The target is a type II toxin-antitoxin system RelE/ParE family toxin from Chlorobium.

Target sequence: MKYRIVSLAAEDLAGAVNYYEAQRAGLGSDFLDEFEASLDRICQCPDAWREVSHNHRRHLFRRFPYAVLYYNDGNEIIVSGVMNLRMDPEKQRQRIERM

Starting nanobody, numbered sequentially along the chain: QVQLQESGGGLVQAGGSLRLSCAVSGSIVSDLFMDWYRQAPGKQRELVASLFRGGITIYADSVKGRFTITRDNAKNTVYLQMNSLKPEDTAVYYCHALKIDPDEANTYEHYWGQGTQVTVSS

Co-folded model of the target and the binder:
Amino acid sequence: MKYRIVSLAAEDLAGAVNYYEAQRAGLGSDFLDEFEASLDRICQCPDAWREVSHNHRRHLFRRFPYAVLYYNDGNEIIVSGVMNLRMDPEKQRQRIERM
Amino acid sequence: QVQLQESGGGLVQAGGSLRLSCAVSGSIVSDLFMDWYRQAPGKQRELVASLFRGGITIYADSVKGRFTITRDNAKNTVYLQMNSLKPEDTAVYYCHALKIDPDEANTYEHYWGQGTQVTVSS
Repeated sequence: MKYRIVSLAAEDLAGAVNYYEAQRAGLGSDFLDEFEASLDRICQCPDAWREVSHNHRRHLFRRFPYAVLYYNDGNEIIVSGVMNLRMDPEKQRQRIERM
Repeated sequence: QVQLQESGGGLVQAGGSLRLSCAVSGSIVSDLFMDWYRQAPGKQRELVASLFRGGITIYADSVKGRFTITRDNAKNTVYLQMNSLKPEDTAVYYCHALKIDPDEANTYEHYWGQGTQVTVSS
């Protein structure tokens, strides 16, 4: 299944990668590996993961406190966010509602 | 279901040391992302230290080199060792856990302790 990453999600990803690389060399690369593994699972089984709003779903990372936010537009997977799960629950809700 | 119980707060002289404990029940501590947050009067709650279930540790810049987060799996407890304490470290310290179940329930949950006061006098 094809996928596309919207600009806001690409910014989320770059921000997380830069943050973790600054904490320890190689940790940003580990984050990217997790993101790619998450996309792999999403593209293999797009409907398997928890729905968080109308047609929007999330896929939780195992090694980092993050999730991929996405939806299926009928032809491809749209990655709409890479969300920090330690964020204030109200801010998380607001982020999901803007999608 | 997960419960966090903090202890070890109190009054300490500047330059002194204190060890906070966070006893965890309802889950194995090594399966959780464990954090210490603090909140000083009139300030926002801020992340102090984090210990990922994989063993990665992260510290706020203001505490690097002075604070150490550790885990004792046998006691199911997380510690925050605070050395070289400053008056600016005065705050309520909160233990926090994030439980992520990506494969089974595909859920995550936050758990908070009640907080413990740390007061550093000059």

Every structure and binding effect described here is a computer prediction, not a measurement.

## Variant 1

Problem: The binder's Phe52, in CDR2, packs against target Tyr20, Phe64 and Pro65, while Thr107, in CDR3, grazes target Arg50, Arg58 and Leu60. What does F52I/T107S do?

Solution: The modelled interface deteriorates, so the starting design remains the current lead. Ile52 reaches only Phe64, while Ser107 behaves like threonine. The missing ring is the likelier cause.

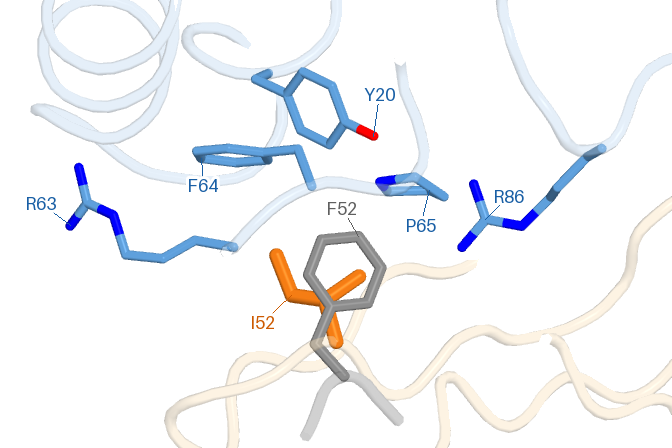
F52I near target Tyr20, Phe64 and Pro65, with the old side chain gray, the new one orange and target residues blue. Only one of the repeated predictions is pictured each time, with dashes for its possible hydrogen bonds; some don't hold up in repeat predictions, and the text doesn't count them.

## Variant 2

Problem: In CDR2, Arg53 hydrogen-bonds to the backbone of target Arg62, and Ile58 rests on the target's helical Tyr20 and Gln23. How does R53K/I58L fare?

Solution: The modelled interface deteriorates. Lys53 only brushes Arg62, and Leu58 keeps both partners. Either the lysine or leucine's different branching could be responsible.

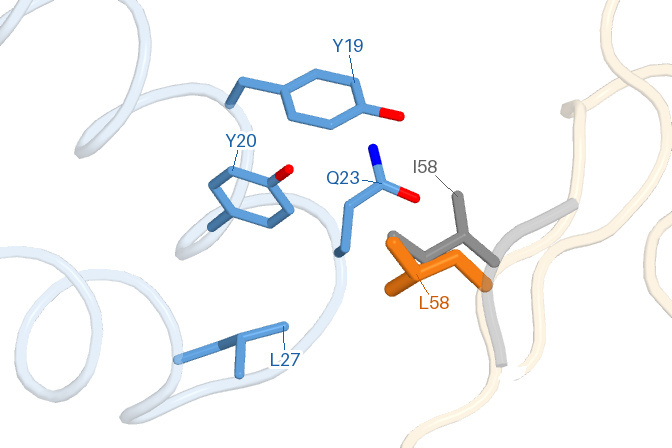
I58L beside target Tyr19, Tyr20, Gln23 and Leu27.

## Variant 3

Problem: What if R53F/I58D replaces the same binder residues, which touch target Arg62, Tyr20 and Gln23?

Solution: A sharp deterioration follows, with no reliable binding pose. Phenylalanine's side chain cannot hydrogen-bond, and aspartate puts charge where a hydrocarbon packed. Either might contribute.

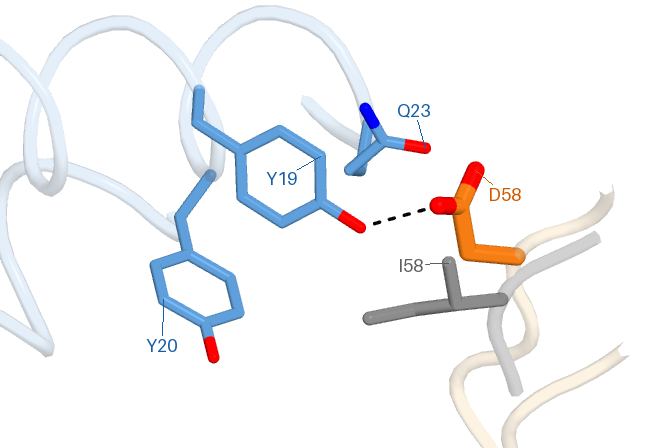
I58D with target Tyr19, Tyr20 and Gln23.

## Variant 4

Problem: Binder Phe52 sits against target Tyr20, Phe64 and Pro65, and Tyr59 skims target Gln23. What comes of F52R/Y59R?

Solution: The modelled interface deteriorates severely, leaving the nanobody's placement uncertain. Two added positive charges probably suit this arginine-rich, partly hydrophobic surface poorly.

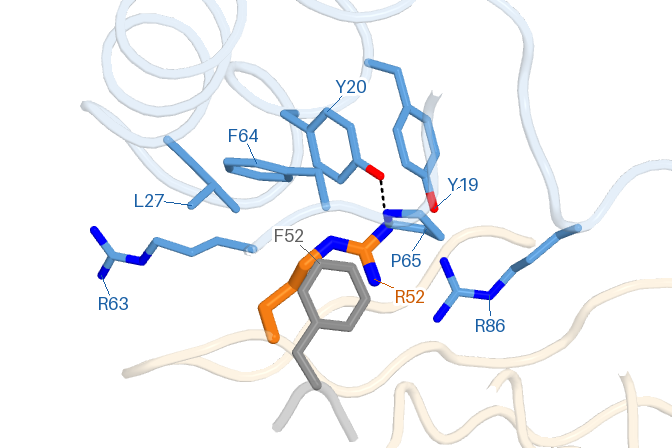
F52R among target Tyr20, Arg63, Phe64, Pro65 and Arg86.

## Variant 5

Problem: Binder Arg53 bonds to the target's Arg62 backbone, and Ile56 leans on target Leu27. What is the effect of R53A/I56L?

Solution: The modelled interface holds roughly steady, and the current lead stays. Ala53 has no lasting contact, while Leu56 still meets Leu27. Unless the changes offset each other, Arg53's bond seems dispensable, casting suspicion on position 58 in variants 2 and 3.

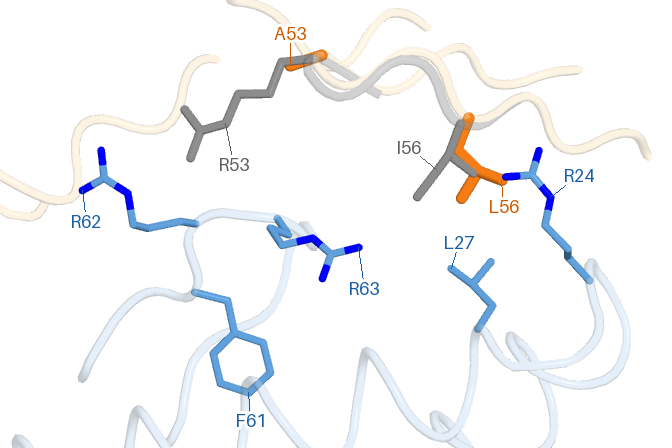
R53A/I56L near target Arg24, Leu27, Arg62 and Arg63.

## Variant 6

Problem: What does F52I do alone, replacing the binder ring that touches target Tyr20, Phe64 and Pro65?

Solution: The modelled interface deteriorates. Ile52 keeps only Phe64, and a new contact between binder Ile56 and target Arg24 does not compensate. A broad ring apparently spans this patch better than a branched chain.

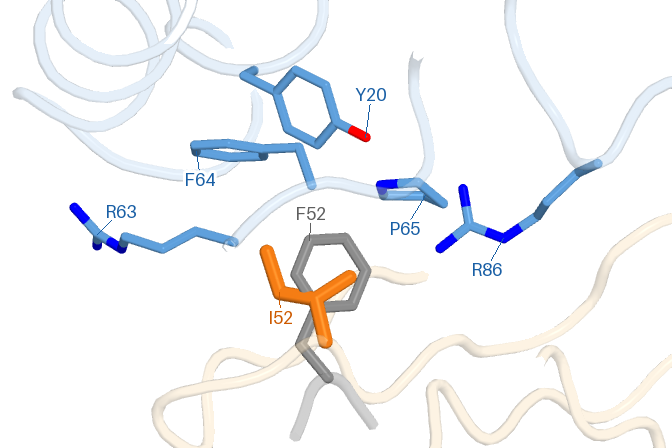
F52I facing target Tyr20, Phe64 and Pro65.

## Variant 7

Problem: Ile100, in CDR3, packs against target Leu60, Pro65 and Leu85. What happens when I100V trims it by one carbon?

Solution: The modelled interface improves, making this the current lead. Val100 touches only Leu60. The contacts do not explain the gain, though a smaller side chain might let the loop settle more comfortably.

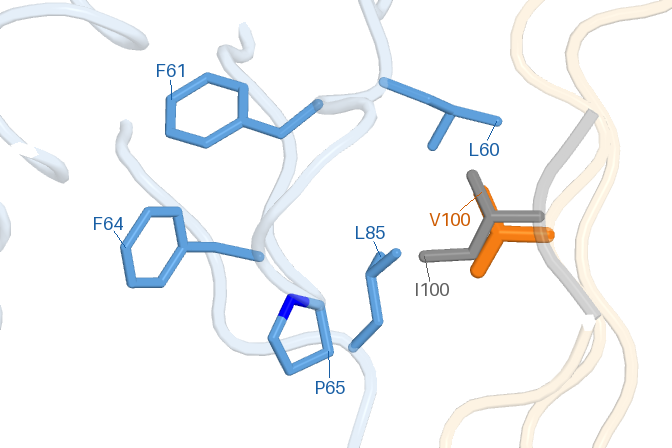
I100V with target Leu60, Pro65 and Leu85.

## Variant 8

Problem: Tyr108, in CDR3, lies against target Arg58, Leu60, Leu85 and Gln92, and hydrogen-bonds to Gln92. How does Y108Q compare?

Solution: The modelled interface deteriorates greatly. Gln108 retains the hydrogen bond but packs only on Leu85, while binder Pro102 picks up target Arg62. Tyrosine's value seems to lie largely in its ring.

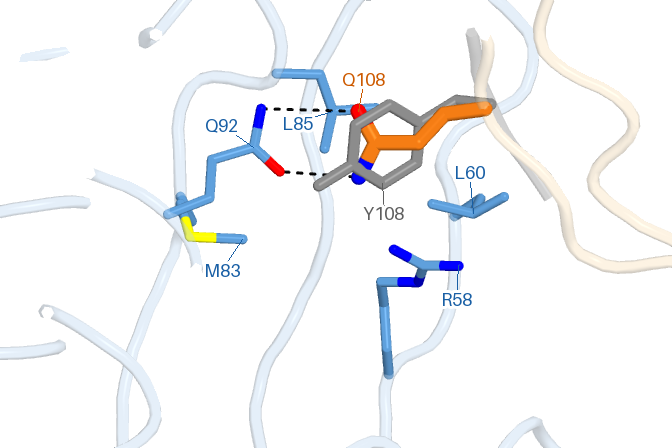
Y108Q amid target Arg58, Leu60, Leu85 and Gln92.

## Variant 9

Problem: In the current lead, CDR3's Leu98 nestles against target Pro65 and Leu85. What follows from L98Y?

Solution: The deterioration is large, and no dependable pose emerges. A bulky, rigid ring may not fit the space leucine occupies.

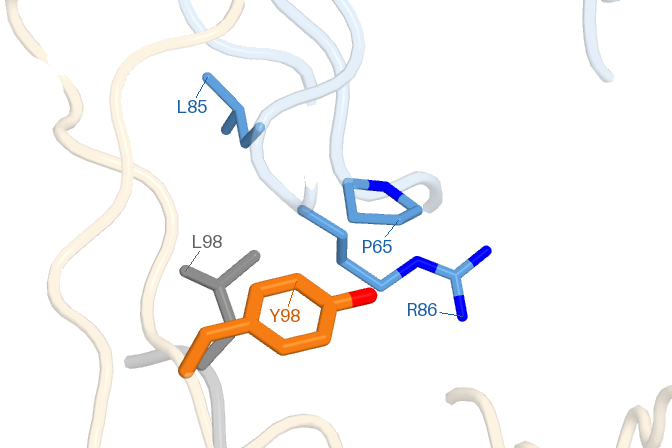
L98Y, overlaid on the earlier design's pose, near target Pro65, Leu85 and Arg86.

## Variant 10

Problem: Binder Tyr108 covers target Arg58, Leu60 and Leu85 and bonds to Gln92. What about Y108S?

Solution: The modelled interface deteriorates. Ser108 hydrogen-bonds to Arg58 and binder Ile58 gains target Tyr19, but the ring's packing is gone, which probably accounts for the loss. The new contacts may explain why serine costs less than glutamine.

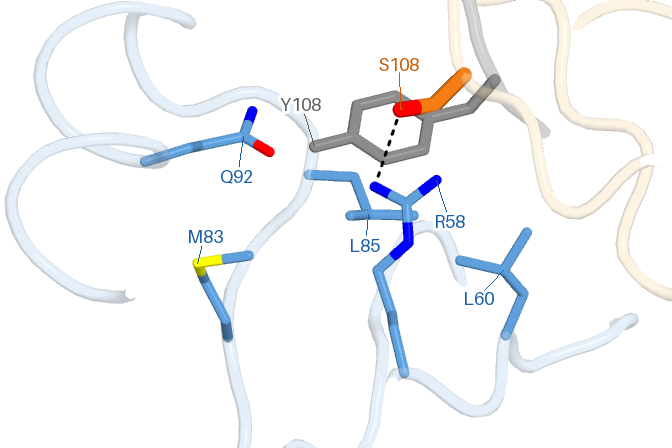
Y108S with target Arg58, Leu60, Leu85 and Gln92.

## Variant 11

Problem: L98N puts a polar residue of similar size where binder Leu98 meets target Pro65 and Leu85. How does the interface respond?

Solution: It deteriorates heavily in the model, with no convincing pose. Burying an amide against nonpolar partners is probably costly. Together with L98Y, this suggests that both shape and hydrophobicity matter here.

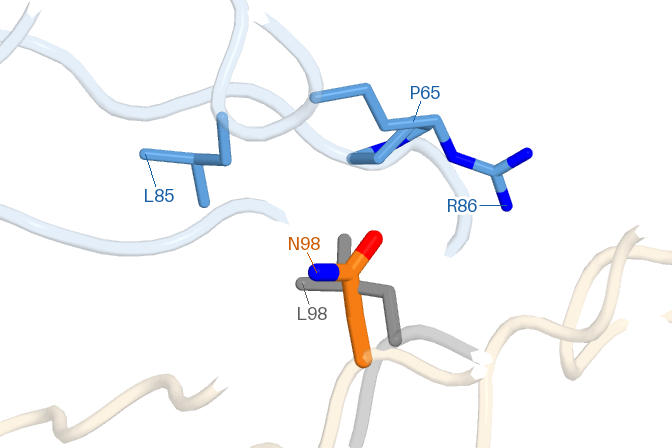
L98N beside target Pro65, Leu85 and Arg86.

## Variant 12

Problem: Thr57, in CDR2, makes no persistent contact with the target. What does T57N bring?

Solution: The modelled interface is essentially unchanged, and the change is not kept. Asn57 just grazes target Arg24, presumably too lightly to matter.

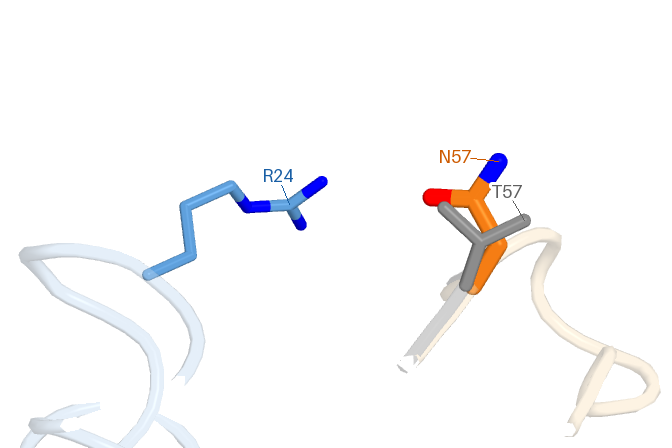
T57N near target Arg24.

## Variant 13

Problem: In CDR3, Pro102 rests on target Leu60, and Thr107 lightly touches target Arg50, Arg58 and Leu60. What results from P102T/T107D?

Solution: The modelled interface improves, and both changes join I100V in the current lead. Asp107 forms salt bridges with Arg50 and Arg58, and Thr102 packs against Leu60 and target Arg62, although binder Asn106 loses Leu60. Pairing an acid with two arginines is a plausible reason, but neither change is tested alone.

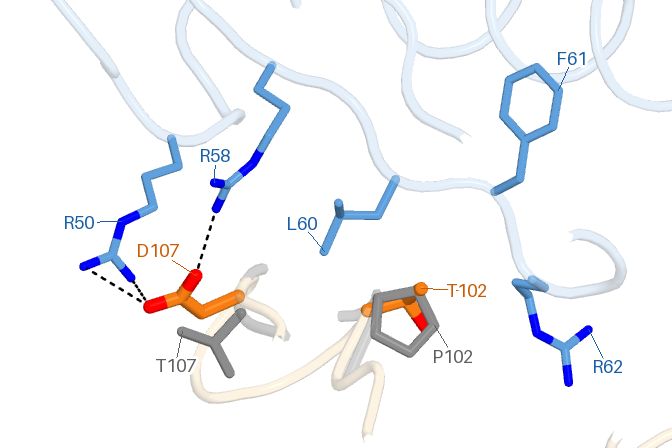
P102T/T107D with target Arg50, Arg58, Leu60 and Arg62.

## Variant 14

Problem: Binder Phe52 contacts target Tyr20, Phe64 and Pro65, and Thr102 contacts target Leu60 and Arg62. Where does F52I/T102Y take the design?

Solution: The modelled interface deteriorates markedly. Ile52 again keeps only Phe64. Tyr102 leaves Leu60 to pack on target Phe61 and Arg62 and bond to their backbones. Binder Arg53 gains target Arg63, while binder Ile56 loses Phe64. F52I is harmful alone and likely contributes, but Tyr102's share is uncertain.

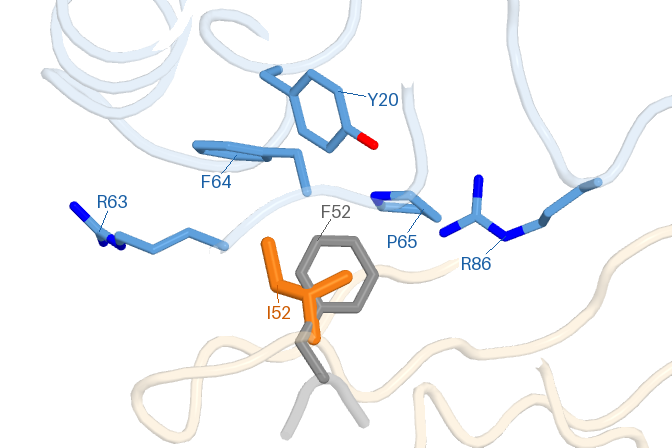
F52I beside target Tyr20, Arg63, Phe64 and Pro65.

## Variant 15

Problem: Binder Ile58 packs against target Tyr20 and Gln23, and Leu98 against target Pro65 and Leu85. How does I58L/L98F turn out?

Solution: A steep deterioration leaves the pose unresolved. Crowding by a ring at 98 would echo L98Y, though I58L also appears in the weaker variant 2 and may share the blame.

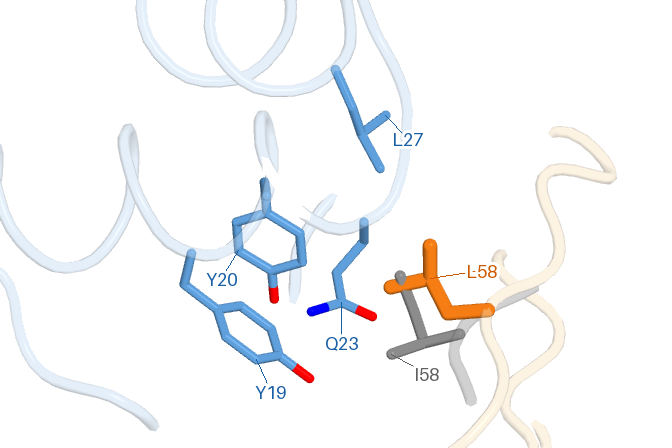
I58L with target Tyr19, Tyr20, Gln23 and Leu27.

## Variant 16

Problem: Binder Phe52 lies on target Tyr20, Phe64 and Pro65. His110, in CDR3, bonds to the backbone of target Leu85 and packs against target Arg86. What does F52Y/H110R do?

Solution: The modelled interface improves, and both changes are kept. Tyr52 preserves the ring's packing and adds hydrogen bonds to Tyr20 and Arg86. Arg110 bonds to the backbones of target Arg86 and Met87, and packs against Arg86 and Pro89. Either the added hydroxyl or arginine's longer reach could underlie the gain.

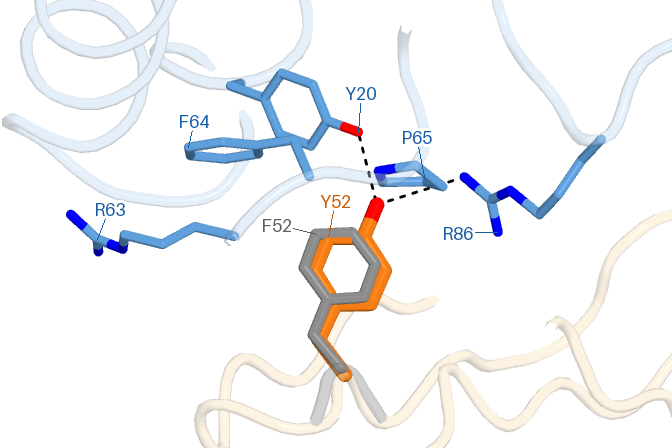
F52Y with target Tyr20, Phe64, Pro65 and Arg86.

## What the target wants

The best design carries F52Y/I100V/P102T/T107D/H110R. Its modelled interface is confidently predicted and greatly improved over the start.

Final sequence: QVQLQESGGGLVQAGGSLRLSCAVSGSIVSDLFMDWYRQAPGKQRELVASLYRGGITIYADSVKGRFTITRDNAKNTVYLQMNSLKPEDTAVYYCHALKVDTDEANDYERYWGQGTQVTVSS

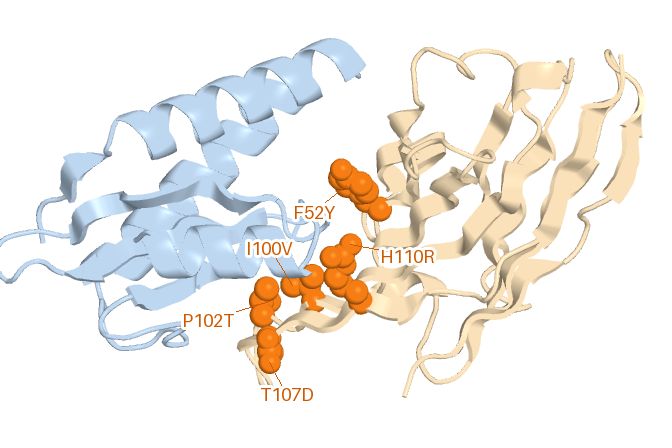
The final complex, with the target pale blue, the binder pale orange and side chains differing from the start as orange spheres.

The predictions favor a closely fitted hydrophobic center. On the binder, that means an aromatic ring at 52 against target Tyr20, Phe64 and Pro65, leucine at 98 against Pro65 and Leu85, compact valine at 100 against Leu60, and tyrosine at 108 across Arg58, Leu60 and Leu85. Binder Phe33, never varied, also covers Phe64 and Pro65, and isoleucine looks safest at 58.

Around this center, the favored design pairs acids with target arginines: Asp107 with Arg50 and Arg58, and the untested Asp35 and Asp103 with Arg86 and Arg62. Binder Thr102, Arg110 and the Tyr52 hydroxyl add hydrogen bonds, though their individual worth is unresolved. Binder positions 53, 56 and 57 tolerate some substitutions.

The predictions argue against removing the binder's rings at 52 or 108, placing aromatic or polar residues at 98 and, more tentatively, introducing charge at 52 or 58.